Researcher: The target is a Double Cache domain-containing protein from Desulfobacteraceae bacterium.

Target sequence: MFVYNCNKEVMAAHINSKLVGMKLSEFIDKTGRYLSYDLCVEALKPKGGWAEYWWSKAGGTTPERKISYILKVQGQPYEVSAGIYNPSMTLKQLNDMLK

Starting antibody Fv, numbered sequentially along each chain: VH: DVQLQESGPSLVKPSQTLSLTCSVTGDSITRRHWSWIRKFPGNRLEYMGYVTFNGNLYYNPSLKSRISITRDTSKNQYYLDLNSVTTEDTATYYCANVVLEYWGQGTLVTVSA VL: DIVLTQSPATLSVTPGNSVSLSCRASQSISYLLHWYQQKSHESPRLLIKAYLPSISGIPSRFSGSGSGTDFTLSINSVETEDFGMYFCQQAFNANRTFGGGTKLEIK

Co-folded model of the target and the binder:
């Protein structure tokens, strides 16, 4: 689980404390995408949304496919996200479940 | 705040290696991702590559066999090496952070016999 | 490679008038497009960053819109300091391709 402030473009909370306070534009996956931009776009949706990106597990060095759900906290300048490593569920399947 | 300055030769002969230094002040290079960009005569921009805060690299495929980006964290500097240059590598070279918010002044490098 | 096509190549405008600059991507890049201004003998300056509503220090007369493949930079009431080159750049993949640029010049 992690917390963004998309308006200030910062990682507000993360279990890896080295990431707290980093600009969201500094999070780049193995495909070169700014993964946090995708998440902040999904957080604009009323029911939030799912995004995919390539990231390393704790203690690992090999990027794997991660899918994360993000939702805006009502009345606060924060977005909360949680993800799992999953090779097969499509974003279409996941986001259709939110409709 | 964060400032970047390119340094290196302004003239390089064909077939040689173009080597540039970016000196960064106002932040540690281990806290950001850093890139090299060049602007050709005629106003065409090319994103050359980057090094991440962890030392991971991306190189533009058009340059991948010729480009090397390295860094020295003790000097707070990162470097561009471009091998086997031709006159087509004549350009203004910029260092910048990866999202291009902070740019150096740029340095013109001419490749000429 | 993702190709960005900017149009027009040159846009002549009288100060005080409003203009729109176009950038079209060869494939969908979601909202992930940046806009830069470069004046003669200066480094490029970031004007618009992807999904963000504004960038500190950039005049409010600059605004970006669009998603997918079609993007627009709007400049309301152009000022004399706005003349120069404008570039779009995709932030969708590691290549971070630039468009060919639009020159904004005095009419």

Modeller: All structures and binding effects here are predictions from modelled interfaces, not measurements.

Researcher: Quick sanity check on light L32R/A91T/R96W: predicted gain, loss, or wash?

Modeller: Loss, with no reliable binding pose. Light Leu32 only grazes the target, but Ala91 and Arg96 rest against target Tyr34, and Arg96 hydrogen-bonds to both that tyrosine and the Gly32 backbone. Tryptophan probably cannot reproduce those bonds, though any of the three substitutions could be responsible.

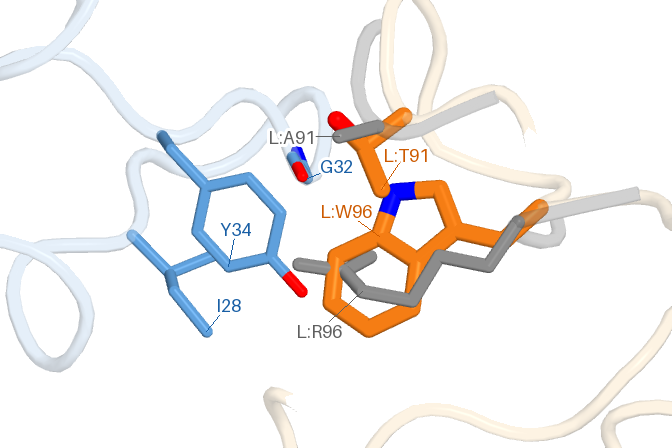
Light R96W/A91T overlaid on the earlier pose near target Ile28, Gly32 and Tyr34, with old side chains gray, new ones orange and target residues blue. Here and below, any dashes link polar atoms that lie close in one sampled model; the text counts only contacts that most of the models share.

Researcher: With heavy V99Y, is predicted binding tightened or loosened?

Modeller: Loosened, by the look of it. Val99, in CDR-H3, lies against target Ser25 and Tyr34. The tyrosine variant finds no convincing placement, so the ring may be too large for that space.

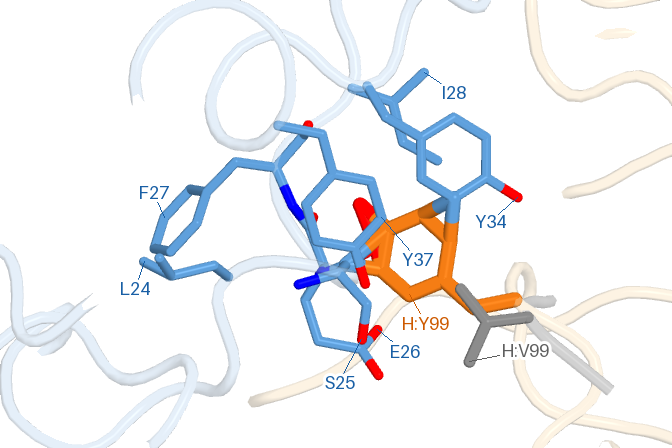
Heavy V99Y near target Ser25, Tyr34 and Tyr37.

Researcher: Is modelled binding impaired by light L52F?

Modeller: Yes, impaired. Leu52, in CDR-L2, leans on target Glu9, and with phenylalanine the pose becomes uncertain. That lone contact doesn't explain why.

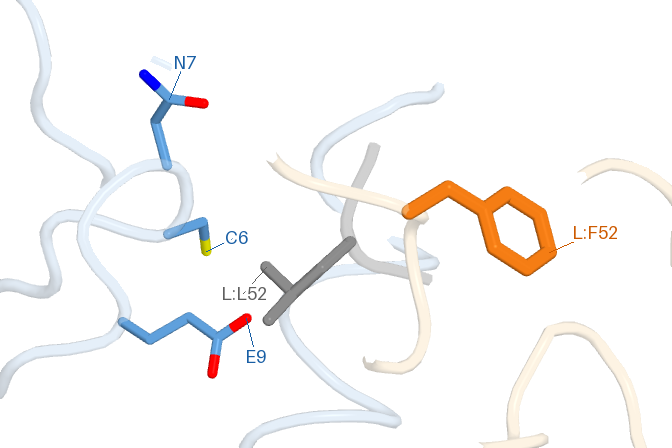
Light L52F near target Cys6, Asn7 and Glu9.

Researcher: Heavy R32E: gain, loss, or wash?

Modeller: A predicted loss, with no dependable pose. Arg32, in CDR-H1, forms a salt bridge with target Glu26. Glutamate would put two negative charges together, which likely repel.

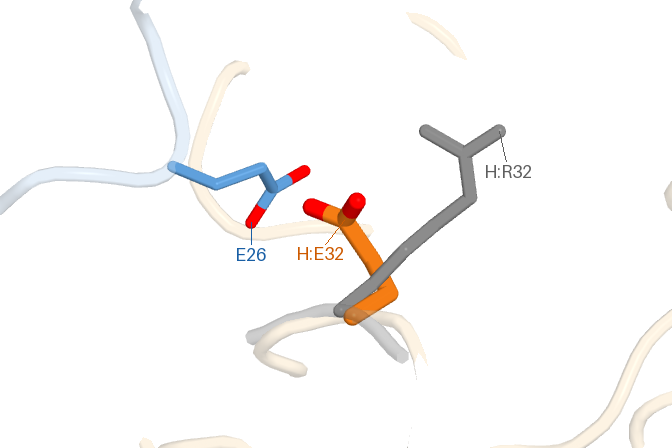
Heavy R32E overlaid on the earlier pose beside target Glu26.

Researcher: Does heavy H33R with light K49F/Y51W tighten or loosen the modelled binding?

Modeller: It appears to loosen it, and the complex is no longer well defined. Heavy His33 hydrogen-bonds to target Glu26 and touches Ile28. Light Lys49 pairs with target Glu9, while light Tyr51 covers target Tyr37, Cys40 and Val41. Phenylalanine cannot keep that salt bridge, but the three effects can't be separated.

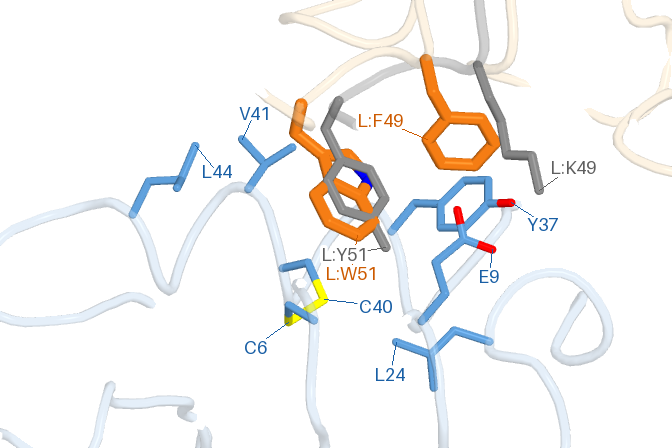
Light Y51W/K49F near target Glu9, Tyr37, Cys40 and Val41.

Researcher: Is predicted binding impaired by light L32Y?

Modeller: Not at all; it's enhanced, and this becomes the running best. Leucine, in CDR-L1, hardly reaches target Tyr37 and Asp38. Tyrosine settles against target Arg33 and Asp38 and hydrogen-bonds to the latter, so its reach and hydroxyl probably both help. Elsewhere, heavy Arg31 gains a bond to the target's Val20 backbone, and light Tyr51 trades target Cys40 for Tyr34.

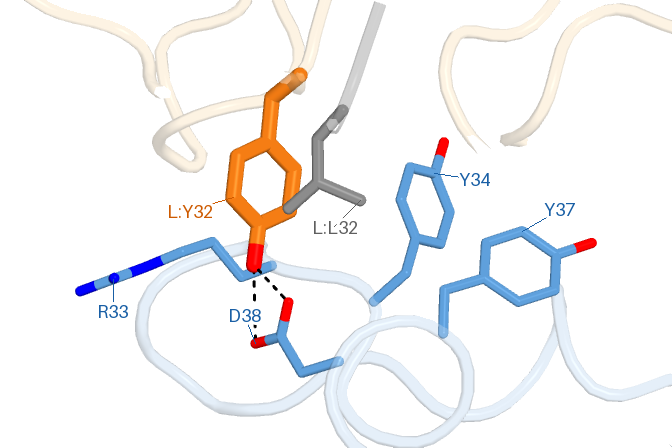
Light L32Y near target Arg33, Tyr34, Tyr37 and Asp38.

Researcher: Quick check on heavy R31Y: gain, loss, or wash?

Modeller: A large predicted loss, leaving no credible pose. Arg31, in CDR-H1, hydrogen-bonds to the backbone of target Lys18 and Val20. A rigid aromatic ring may fit poorly there, though the contacts don't establish the cause.

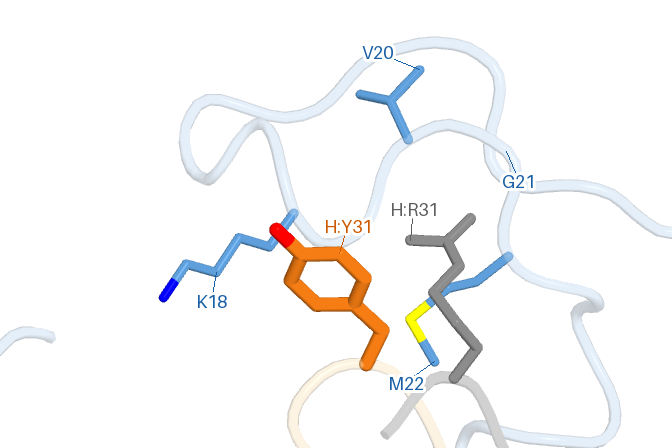
Heavy R31Y near target Lys18, Val20, Gly21 and Met22.

Researcher: With heavy R32I, is binding tightened or loosened?

Modeller: Loosened, in the prediction. Isoleucine still touches target Glu26 but gives up the salt bridge. New links from heavy Asn97 to target Glu26 and heavy Glu101 to target Lys23 apparently don't compensate. This position seems to prefer a polar partner for the carboxylate.

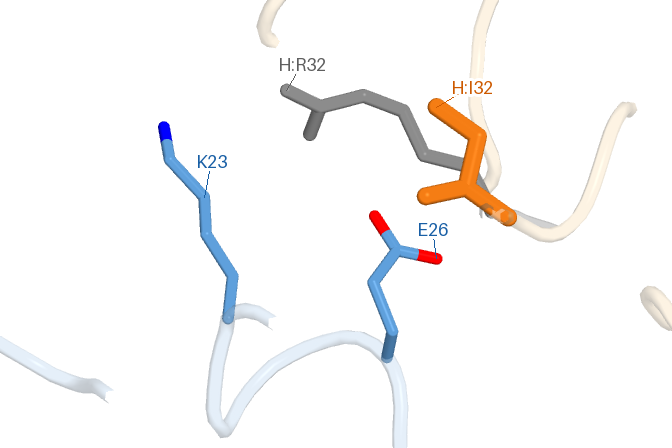
Heavy R32I near target Lys23 and Glu26.

Researcher: Is modelled binding impaired by light Y32W?

Modeller: Yes, severely, and the pose is unresolved. Tryptophan lacks the hydroxyl that tyrosine offers target Asp38, and its wider ring may crowd target Arg33.

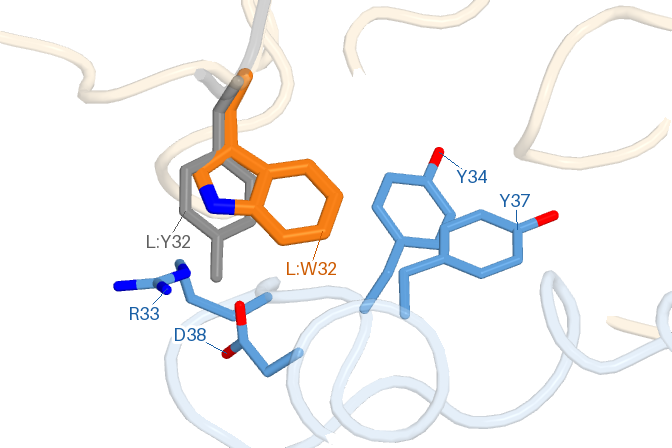
Light Y32W near target Arg33, Tyr34, Tyr37 and Asp38.

Researcher: And heavy Y50F: gain, loss, or wash?

Modeller: A large computed loss, with no trustworthy pose. Tyr50, in CDR-H2, merely brushes target Ile28, Asp29 and Gly32. Only a hydroxyl is removed, and such faint contacts don't account for the result.

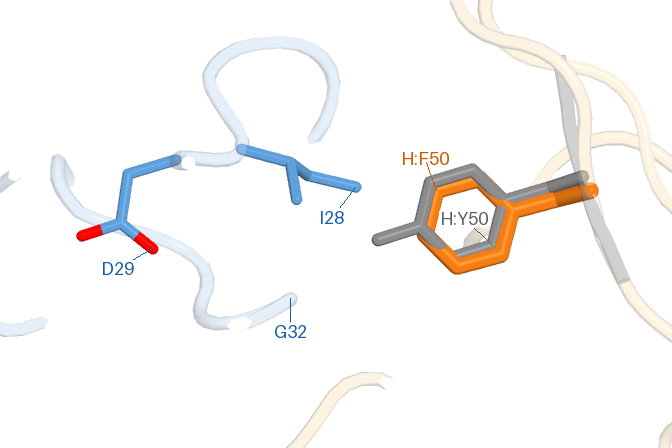
Heavy Y50F near target Ile28, Asp29 and Gly32.

Researcher: Does light Y32T tighten or loosen binding?

Modeller: It is predicted to loosen it. Threonine scarcely reaches target Arg33 and Asp38, and the hydrogen bond to Asp38 disappears. Heavy Arg31 also loses its bond to target Val20. A hydroxyl evidently isn't enough on so short a side chain.

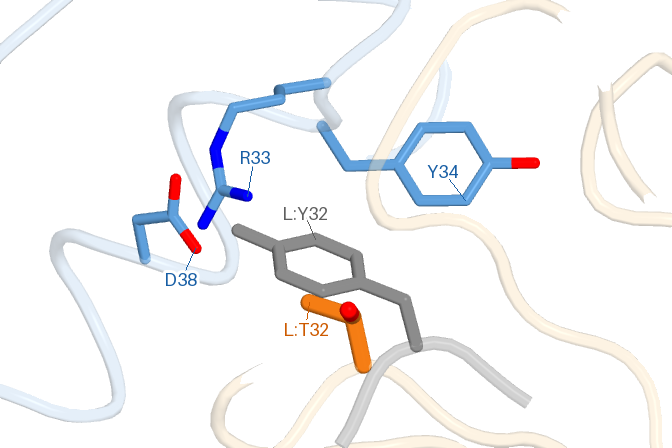
Light Y32T near target Arg33, Tyr34 and Asp38.

Researcher: Is predicted binding impaired by heavy R31L/F53Y with light F92W?

Modeller: Yes, badly, and no clear pose emerges. Heavy Arg31 bonds to the target backbone, heavy Phe53 nestles against target Leu19, Met22 and Glu26, and light Phe92 bonds through its backbone to target Arg33. An added hydroxyl might suit the largely greasy surroundings of Phe53 poorly, but this round isolates nothing.

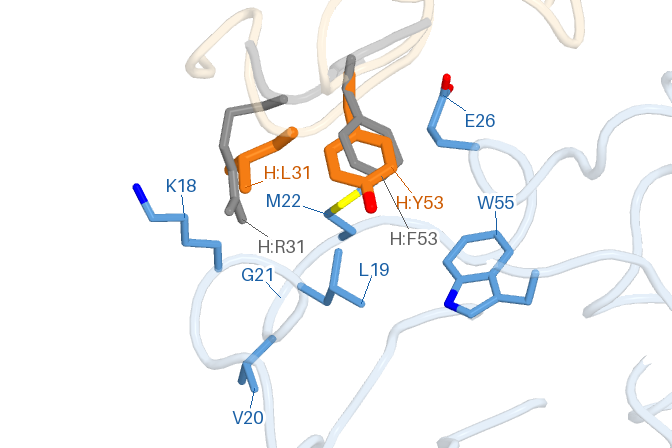
Heavy F53Y/R31L near target Lys18, Leu19, Val20, Met22, Glu26 and Trp55.

Researcher: Quick sanity check on heavy H33S: gain, loss, or wash?

Modeller: A large predicted gain, making this the running best. Serine gives up histidine's packing against target Glu26 and Ile28 but hydrogen-bonds to Glu26 through both backbone and side chain. Heavy Tyr50 now meets target Ile28, and heavy Phe53 reaches target Trp55. The smaller residue plausibly lets CDR-H2 sit closer.

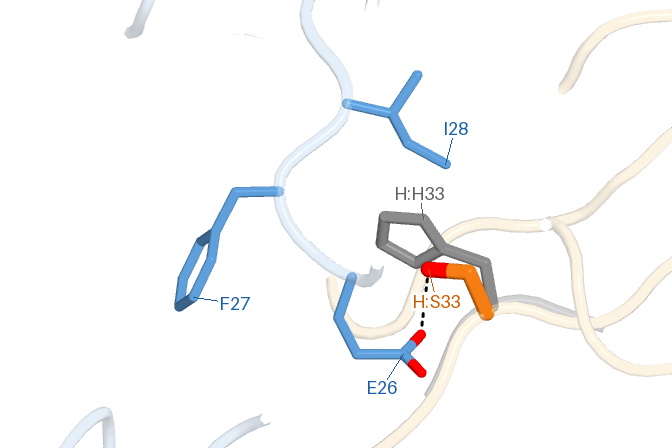
Heavy H33S near target Glu26, Phe27 and Ile28.

Researcher: With heavy V98R and light Y32F/Y51F, is modelled binding tightened or loosened?

Modeller: Greatly loosened, with no settled pose. Heavy Val98 touches target Ile28 and bonds through its backbone to target Tyr34, an awkward setting for a long, charged arginine. Light Phe32 could not hydrogen-bond to target Asp38, and light Tyr51, against target Cys40 and Val41, also loses its hydroxyl. Any of these might contribute.

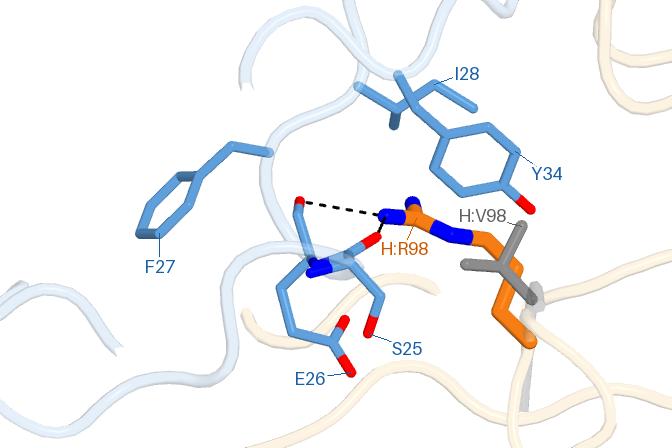
Heavy V98R near target Ser25, Glu26, Ile28 and Tyr34.

Researcher: Is binding impaired by heavy R32H/V99L/L100G?

Modeller: No, it's predicted to improve, and all three substitutions join the running best. His32 replaces the salt bridge to target Glu26 with a hydrogen bond. Leu99 keeps valine's contacts with target Ser25 and Tyr34, and position 100 makes no lasting contact either way.

Heavy Asn97 gains a bond to target Glu26 and heavy Glu101 a salt bridge to target Lys23. Heavy Ser33 sheds one bond to Glu26, and heavy Val98 swaps its bond to target Tyr34 for packing. Glycine may let CDR-H3 resettle, but no single substitution can take the credit.

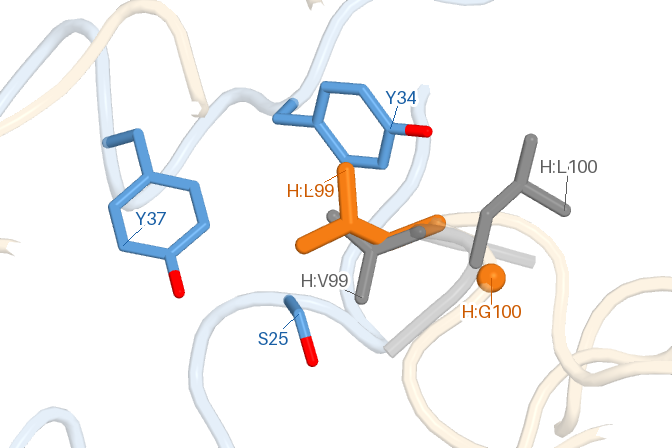
Heavy V99L/L100G near target Ser25, Tyr34 and Tyr37.

Researcher: Heavy R31L by itself: gain, loss, or wash?

Modeller: A predicted wash, so the running best keeps arginine. Leucine retains the contact with target Met22 but drops the backbone bonds to Lys18 and Val20, and light Tyr31 loses a bond to target Asp38. Those bonds look dispensable here, suggesting that the earlier trouble with tyrosine at heavy 31 came from its shape.

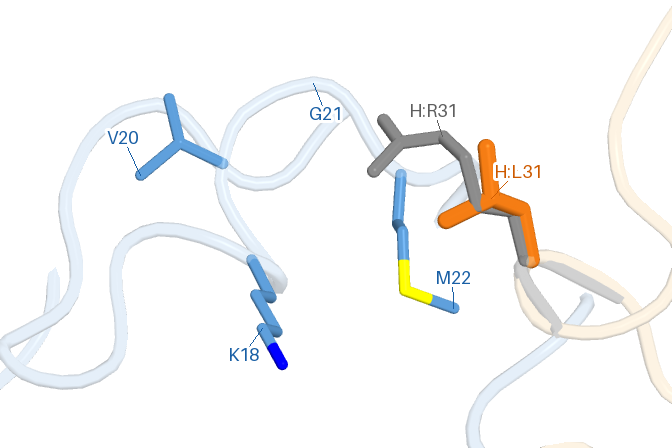
Heavy R31L near target Lys18, Val20, Gly21 and Met22.

Researcher: Which design is best overall?

Modeller: The one with light L32Y and heavy R32H/H33S/V99L/L100G. Its interface is modelled with confidence, and its predicted binding is far better than the starting antibody's.

Final sequence: VH: DVQLQESGPSLVKPSQTLSLTCSVTGDSITRHSWSWIRKFPGNRLEYMGYVTFNGNLYYNPSLKSRISITRDTSKNQYYLDLNSVTTEDTATYYCANVLGEYWGQGTLVTVSA VL: DIVLTQSPATLSVTPGNSVSLSCRASQSISYYLHWYQQKSHESPRLLIKAYLPSISGIPSRFSGSGSGTDFTLSINSVETEDFGMYFCQQAFNANRTFGGGTKLEIK

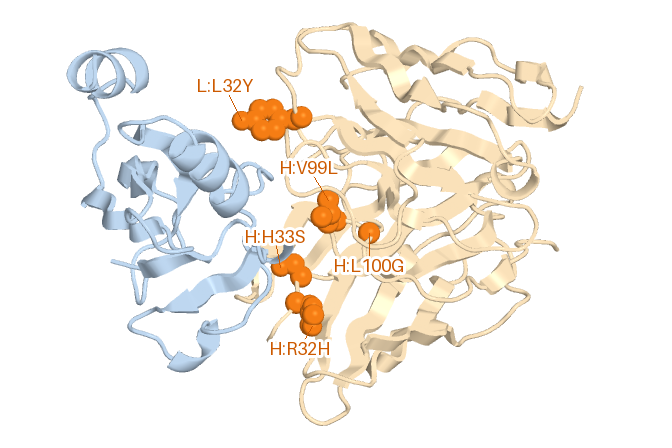
The final complex, with the target pale blue, the binder pale orange and side chains that differ from the start as orange spheres.

Researcher: What does this target want from a binder?

Modeller: The predictions favor polar partners around target Glu26: a hydrogen-bonding residue at heavy 32, a small serine at heavy 33, and heavy Asn97. They also favor tyrosine at light 32, long enough to lie against target Arg33 and bond to Asp38.

In the best model, aliphatic heavy Val98 and Leu99 cover target Tyr34, and light Arg96 hydrogen-bonds to it. Heavy Tyr50 meets target Ile28, heavy Phe53 sits among target Leu19, Met22, Phe27 and Trp55, and light Tyr51 lies along the helix bearing target Tyr37 and Val41. Salt bridges join light Lys49 to target Glu9 and heavy Glu101 to target Lys23. Heavy 31 accepts arginine or leucine against target Met22.

The predictions argue against glutamate or isoleucine at heavy 32, tryptophan or threonine at light 32, aromatic replacements at heavy 31, heavy 99 or light 52, and removing the hydroxyl of heavy Tyr50.